Designing a minibinder against MraZ

A phenylalanine sits on a helix of the bacterial transcriptional regulator MraZ, offering its aromatic ring to an approaching binder. Around it lie other hydrophobic side chains, with charged residues nearby. Our binder is a helical protein of 81 residues, and all its structures and binding outcomes here come from computation, not experiment.

The target sequence: MFAGRYDHALDSKGRSMMPKRFRARLAELNDRSVWITNALDGADHLEVRPDSSFQAFFAKVSALGNKKSLLDFRRYYFGSAIEVEVDAAGRILVPAQLRQKLQLSDKVTFLGVDSERFELWQPQVLDERFAQVCDNPEALLDEISALGL

The starting binder: DVIEAFLSRPEFRGLSASDSEVLIAIFSFYFRQAEEEIRRERRRSGRGSSRRRRRRAALRSRELFELMEEILEEFLAAAAR

Folding the sequences together gives this model.
């Protein structure tokens, strides 16, 4: 599974070391690459899937056919997806277009959230989002009440 | 939440975890787009248009749930094959 937060350096070419536990998960899957694309639940982060997870997800959506009602979803998620290999040192290249979207410079955060994917964040943006949740617990409870009835 | 309530309906009991993940992903994308459109309309229209915003939100919710039901039916049909 992918779990935990790891703030890693991003070199001048856009490469960053994948966390050891995340590399171990890829080894369990026999995957040598990952797919990086837009997150579906927010604009401030990216989503990363191991190749096998991405292919399975793609196959499921493809089985629905080329519905016009799904075209924006397919463009946003699949059309923006870029496959990157994990190099011999254990690094991945975050493509320049996606680094620009997140305004990355010399650091990137790897955030493990489930068994099939993890997230990439600009570290300060993640810190600010977490601080907002901690500083306003009544707003969080109101949000939960609106969603959970 | 709204997604969990939708997925709790009896017609969804045949869904695999992976099918549910796809439904949730598509729902999340379009739900976020709908929220952003409503927020954008609120800024343009001001405070005096809350009834119109509620009507449009109801229509967008119906369209989104109709899409989700269509996808659900396709997943269930594929599982029956």
């Amino acid at each position: 599974m992918f779990a935990g937060r790891y703030d890693h350096a991003l070199d001048s070419k856009g490469r960053s070391m994948m966390p050891k536990r995340f590399r171990a998960r890829l080894a369990e899957l026999n995957d040598r690459s990952v797919w990086i694309t837009n997150a579906l639940d927010g604009a401030d982060h990216l989503e990363v899937r191991p190749d096998s997870s991405f292919q399975a997800f793609f196959a499921k959506v493809s089985a629905l056919g080329n519905k016009k009602s799904l075209l924006d979803f397919r463009r946003y998620y699949f059309g923006s997806a870029i496959e990157v290999e994990v190099d011999a040192a254990g690094r991945i290249l975050v493509p320049a277009q996606l680094r620009q979207k997140l305004q990355l410079s010399d650091k990137v955060t790897f955030l493990g959230v489930d068994s099939e994917r993890f997230e990439l964040w600009q570290p300060q943006v993640l810190d600010e989002r977490f601080a907002q949740v901690c500083d306003n617990p009544e707003a969080l409870l109101d949000e939960i009440s609106a969603l959970g009835l | 939440d709204v997604i969990e309530a939708f997925l709790s309906r009896p017609e969804f009991r045949g869904l695999s975890a992976s099918d549910s993940e796809v439904l949730i992903a598509i729902f999340s994308f379009y739900f976020r787009q709908a929220e952003e459109e409503i927020r954008r309309e609120r800024r343009r229209s001001g405070r005096g248009s809350s009834r119109r915003r509620r009507r449009r939100a109801a229509l967008r919710s119906r369209e989104l749930f109709e899409l989700m039901e269509e996808i659900l039916e396709e997943f269930l049909a594929a599982a029956a094959r």

That phenylalanine is the target's Phe73, and the binder's third helix meets it with Ile26, Phe29 and Tyr30. The fourth helix lies against the target's Leu64 and Lys67. Each design mutates the best binder so far, called the reference, and is compared with it.

The first design carries E21D, S28T, I38V and S61R, and it ranks better. On the binder, the shorter Asp21 keeps the salt bridge to the target's Arg49 but gives up contact with its Phe57. Thr28, with an extra methyl group, rests against the target's Leu40 and Asp41, where serine only grazed Leu40. Positions 38 and 61 stay off the interface. The snugger threonine may help, though no mutation is tested alone. All four carry forward in the new reference.

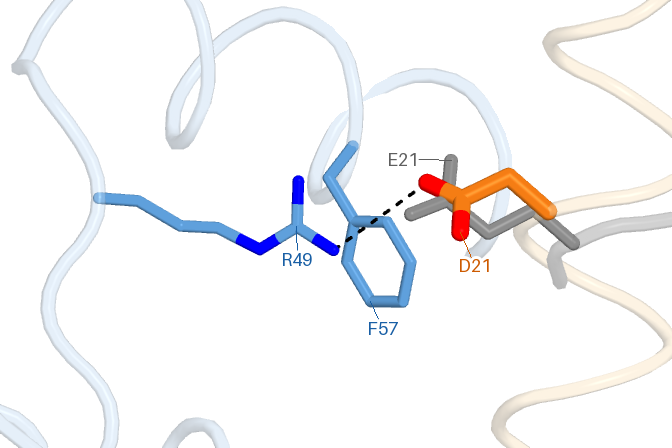
E21D near the target's Arg49 and Phe57, with the old side chain gray, the new one orange and target residues blue. Only one of the repeated predictions is pictured each time, with dashes for its possible hydrogen bonds; the text goes by what most predictions agree on, which may be fewer bonds.

With S18Q, V22E and E74N, predicted affinity falls sharply. The binder's Glu22 gains a salt bridge to the target's Lys60, but places a charge against its Phe57, where valine was a natural fit. Asn74 loses the salt bridge to the target's Lys67, while position 18 remains marginal. The binder shifts, losing contact with the target's Leu40 and Leu70 at positions 28 and 26, and bringing its Asp21 near the like-charged Asp114 of MraZ.

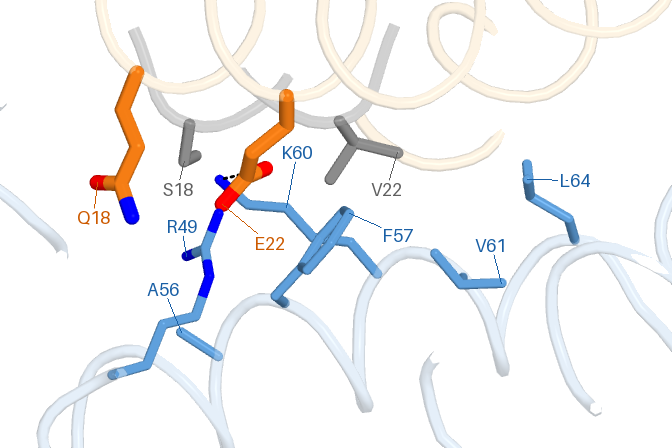
V22E and S18Q with the target's Phe57, Lys60 and Val61.

I26G, R32H and E35V together rank far worse, and the binder can no longer be placed reliably. Its Ile26 had nestled against the target's Leu70 and Phe73, and its Arg32 against Asp41 and Gly42 of a target loop. Position 35 had no stable contact. Glycine removes a hydrophobic side chain and tends to destabilize helices, making it a plausible cause.

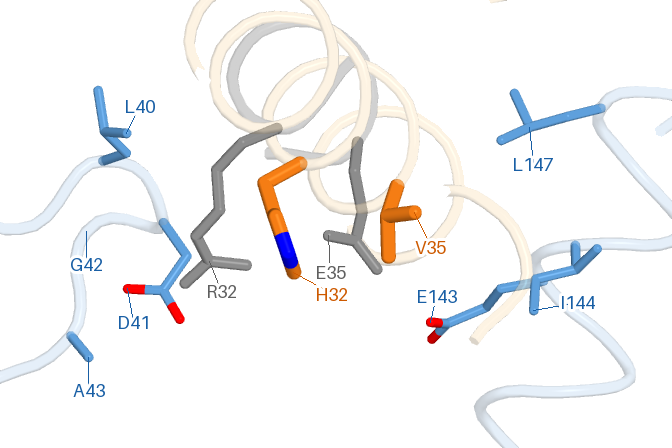
R32H and E35V near the target's Asp41, Gly42 and Leu147.

Combining D21M, V22T, R39D and L67K is predicted to weaken binding. The binder's uncharged Met21 cannot pair with the target's Arg49, though Thr22 preserves valine's contacts and position 39 stays clear. On the fourth helix, the new lysine only brushes the target's Ser69. The binder moves, and that helix loses its hold on the target's Leu64 and the salt bridge from position 70.

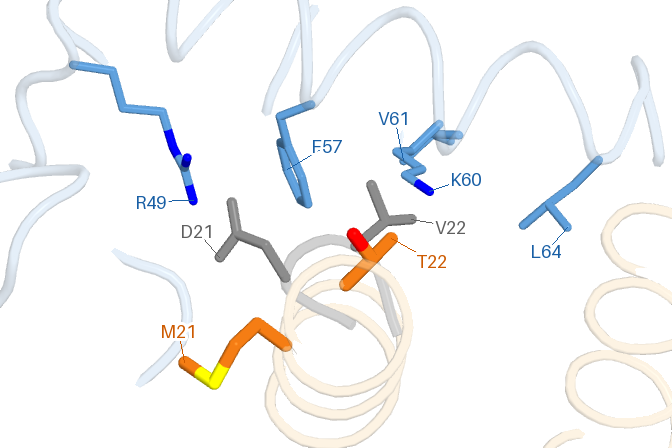
V22T and D21M with the target's Arg49, Phe57 and Lys60.

A design with I26N, F31L, R42F and L67I ranks far worse, leaving the binder's placement uncertain. Positions 31 and 42 had no lasting target contacts, and position 67 lay against the target's Ser69. As with glycine, the polar asparagine at 26 takes away a greasy partner for the target's Leu70 and Phe73, which may be the shared problem.

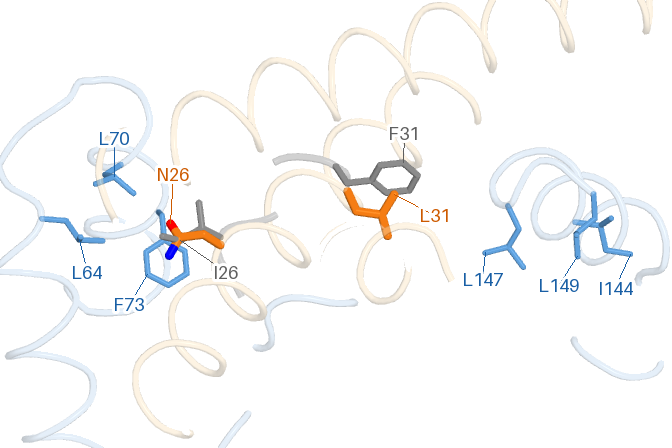
I26N and F31L near the target's Leu70, Phe73 and Leu147.

Predicted affinity falls with D21S, F29W, Y30L and R32M. The binder's bulkier Trp29 still reaches the target's Asp72, Phe73 and Tyr76, but loses its Leu40. Serine at 21 forfeits the salt bridge to the target's Arg49, leucine at 30 cannot make tyrosine's hydrogen bonds to the target backbone, and methionine at 32 lets go of the target's Gly42. The binder also shifts, so the cost may be spread widely.

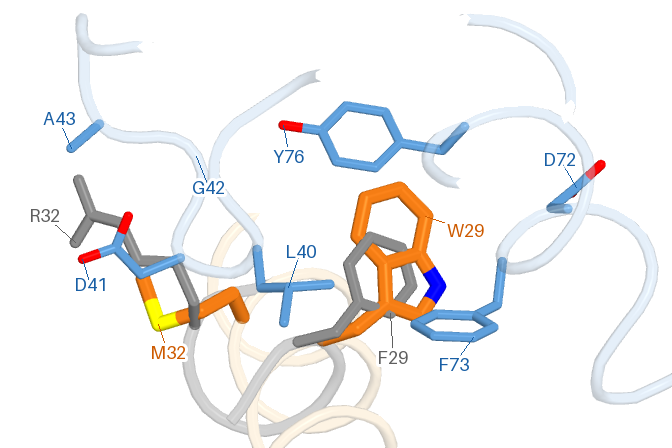
F29W and R32M with the target's Leu40, Asp41, Phe73 and Tyr76.

F29I, A34L, V38Y and R39N are predicted to diminish binding greatly, and no dependable arrangement emerges. Of these binder positions, only 29 was engaged, its ring fitting among the target's Leu40, Asp72, Phe73 and Tyr76. Isoleucine is hydrophobic too, but its shorter, branched shape probably cannot fill that space.

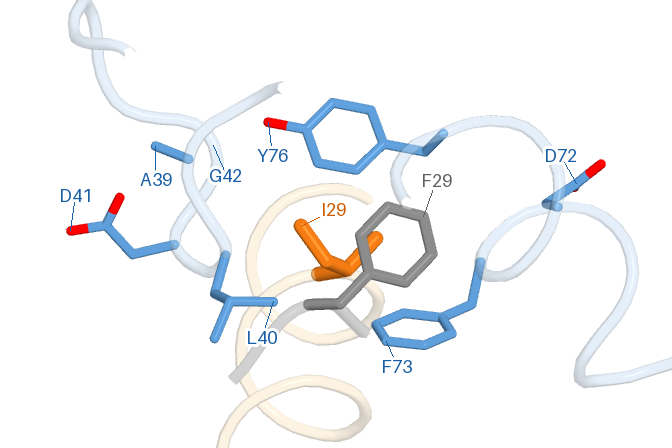
F29I among the target's Leu40, Asp72, Phe73 and Tyr76.

The design with D21L, T28I and R39Y ranks far worse. The binder's Leu21 loses the salt bridge to the target's Arg49, Ile28 keeps threonine's partners, and Tyr39 finds none. The target's Leu40 trades the binder's Phe29 for its Ala25, and the binder's Arg32 gains a backbone hydrogen bond. The missing charge pair may matter, but the contacts do not fully explain so large a drop.

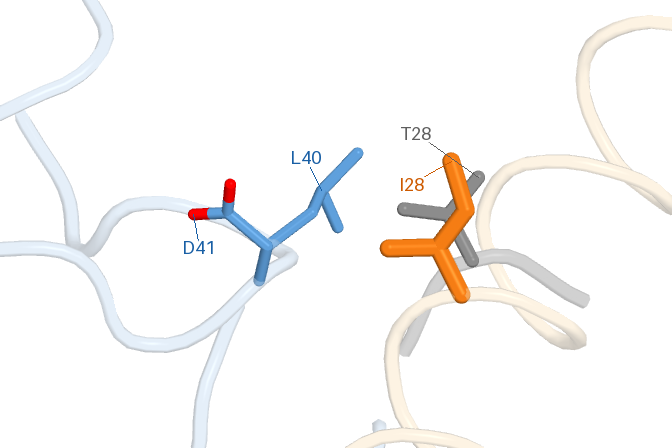
T28I beside the target's Leu40 and Asp41.

Introducing D19K, F31L, E70D and F75H makes predicted affinity fall steeply. The binder's Asp19 had paired with the target's Lys60, and a lysine would be expected to repel it, although the binder's Asp21 picks up that partner. The shorter Asp70 no longer reaches the target's Lys67, His75 leaves the target's Leu64, and position 31 remains unengaged. Losses on both helices probably add up.

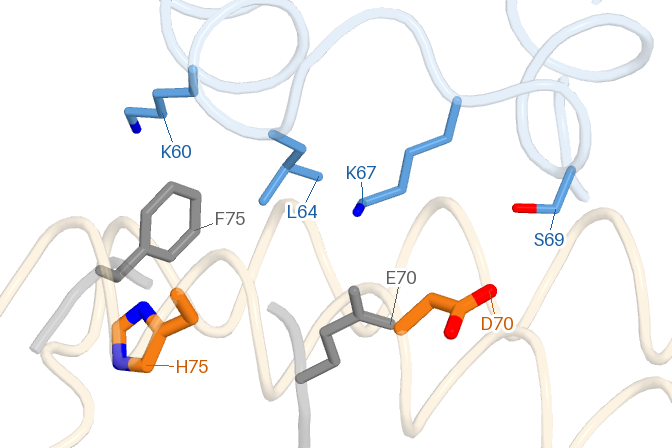
F75H and E70D near the target's Leu64 and Lys67.

F29I, R61T and F65N rank far worse, with no trustworthy placement. Binder positions 61 and 65 had no steady contact with MraZ, though they could affect the fold. Seeing the same result for F29I in different company strengthens the suspicion that the ring matters.

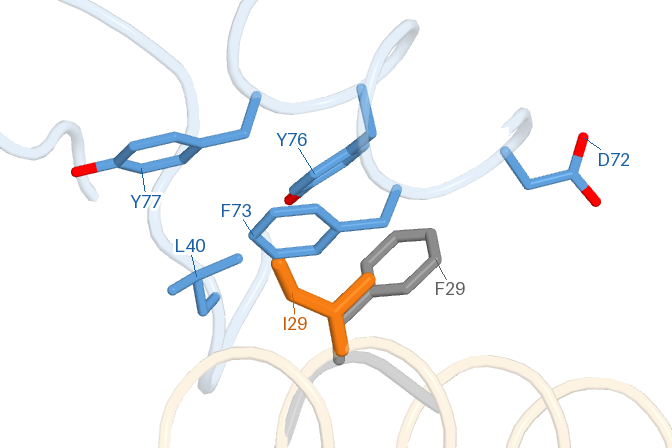
F29I, overlaid on the reference pose, with the target's Leu40, Phe73 and Tyr76.

V22I, R42H and E74F are predicted to diminish binding. The binder's Ile22 meets the target's Phe57 and Lys60 just as valine did, and position 42 stays out of contact. Phe74 lies against the target's Ala63 and Leu64 but sacrifices the salt bridge to its Lys67. Extra hydrophobic contact apparently does not replace that charge pair.

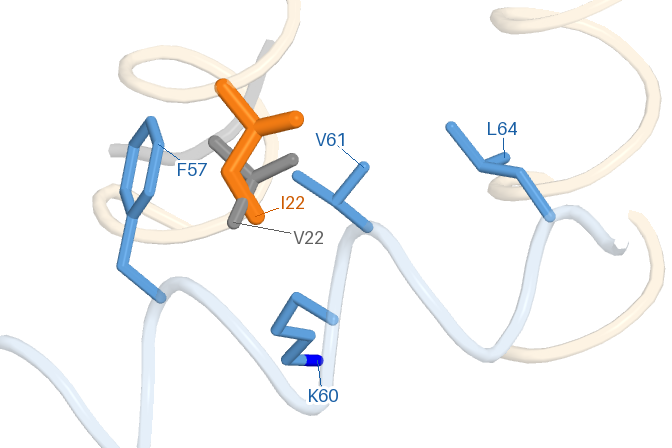
V22I with the target's Phe57, Lys60 and Val61.

With D21Y, T28Q, F29L and F31Y, the design ranks far worse and has no well-defined position on MraZ. The binder gives up the acid that paired with the target's Arg49, along with the threonine and the aromatic ring beside its Leu40. Position 31 had been free. Any of these losses could contribute.

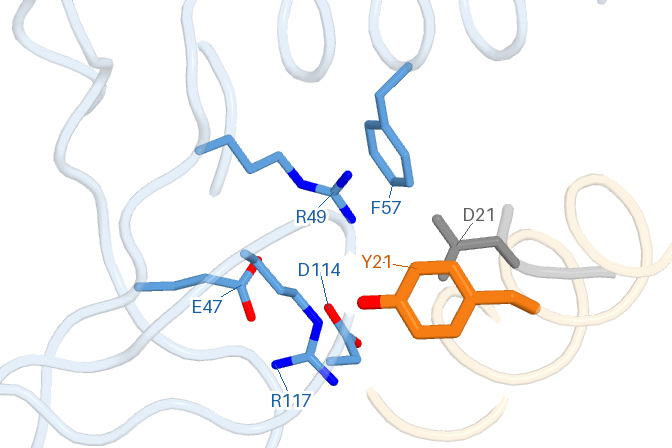
D21Y, overlaid on the reference pose, near the target's Arg49, Phe57 and Arg117.

Predicted affinity also drops heavily for D21Y, A25M, T28Y and F29Y, and the modelled complex is unreliable. The acid at 21 is gone again, and large side chains replace the binder's Ala25, against the target's Phe57, and Thr28, against its Leu40 and Asp41. Crowding seems likely, so the added hydroxyl at 29 cannot be judged separately.

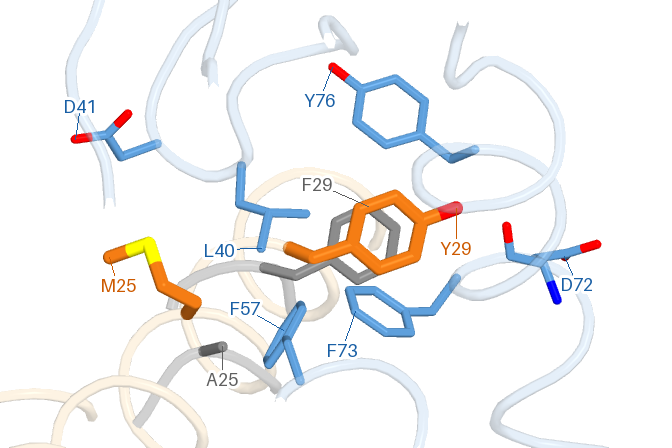
F29Y and A25M with the target's Leu40, Phe57, Phe73 and Tyr76.

S16G, S18M, F29H and F75A are predicted to weaken binding severely, with no credible placement. The binder's two serines only skimmed the target's Lys60, while its Phe75 covered the target's Leu64. Histidine keeps a ring at 29, but a smaller, more polar one, so both helices lose hydrophobic surface.

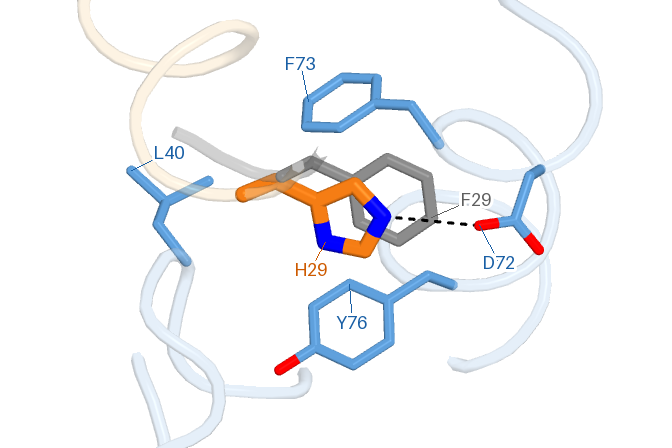
F29H among the target's Leu40, Asp72, Phe73 and Tyr76.

E35V, R39Y and R61E rank worse. None of these binder positions had stable contacts before. Now Val35 meets the target's Leu147, Tyr39 hydrogen-bonds to the backbone of its Asp142 and Glu143, and the unchanged Val38 reaches its Ala146. Position 61 stays clear. These gains along the target's C-terminal end leave the decline unexplained.

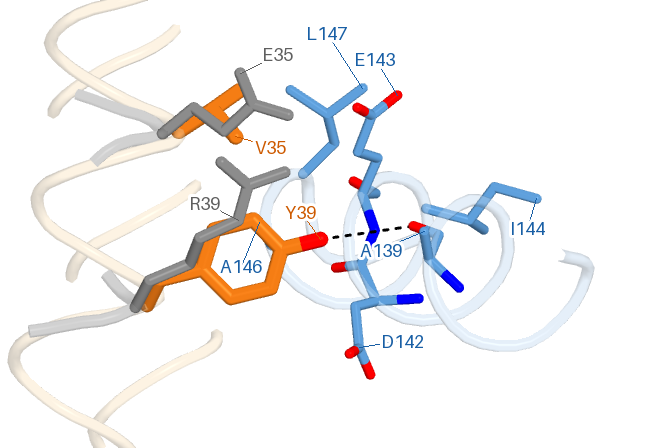
R39Y and E35V near the target's Asp142, Glu143 and Leu147.

D1S, A25S and Y30K are predicted to boost binding. The binder's Ser25 stays against the target's Phe57, and its hydroxyl adds a hydrogen bond to the target's Arg117. Lys30 gives up tyrosine's contacts with the target's Leu70 and Phe73 but keeps a hydrogen bond to the backbone of its Ser69. Elsewhere, the binder's Asp21 settles against the target's Phe57, and its Gln33 hydrogen-bonds to the target's Asp72. Position 1 makes no contact. The new polar bonds may explain the gain, though credit belongs to the set, which becomes the reference.

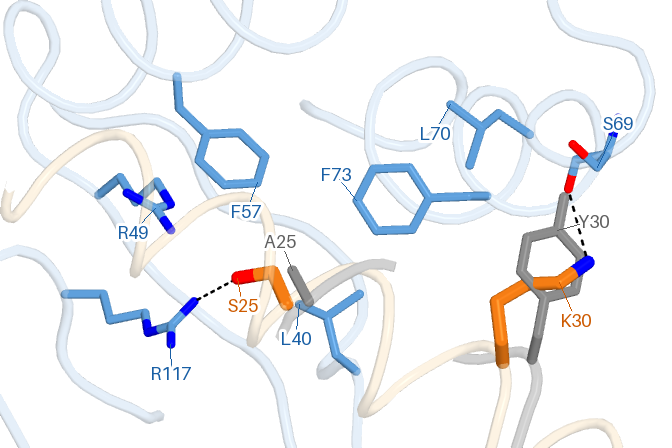
A25S and Y30K with the target's Phe57, Ser69, Phe73 and Arg117.

This design is the best overall, ranking far better than the start with a confidently predicted interface. It carries D1S, E21D, A25S, S28T, Y30K, I38V and S61R.

The final binder: SVIEAFLSRPEFRGLSASDSDVLISIFTFKFRQAEEEVRRERRRSGRGSSRRRRRRAALRRRELFELMEEILEEFLAAAAR

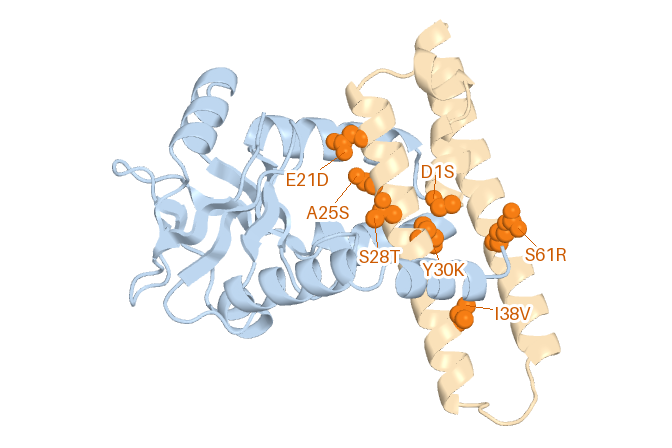
The final complex, with the target pale blue, the binder pale orange and side chains that differ from the start as orange spheres.

Since mutations always came in groups, the lessons are inferences. The predictions favor a hydrophobic center: the binder's Phe29 among the target's Leu40, Phe73 and Tyr76, Ile26 against the target's Leu70 and Phe73, and Val22 against the target's Phe57. On the fourth helix, the binder's Ile71 and Phe75 cover the target's Leu64.

Around that center, they favor acids facing the target's basic residues: binder position 19 with Lys60, 21 with Arg49 and Arg117, and 70 and 74 with Lys67. Compact hydroxyl side chains suit positions 25 and 28, and Arg32 lies along the target loop at Asp41. Position 30 need not be aromatic, as lysine there retains the bond to the target's Ser69.

The predictions argue against replacing the binder's Phe29, putting glycine or asparagine at 26, removing those acids, or crowding positions 25 and 28. Extra contacts with the target's C-terminal end bring no predicted benefit in the one design that extends there.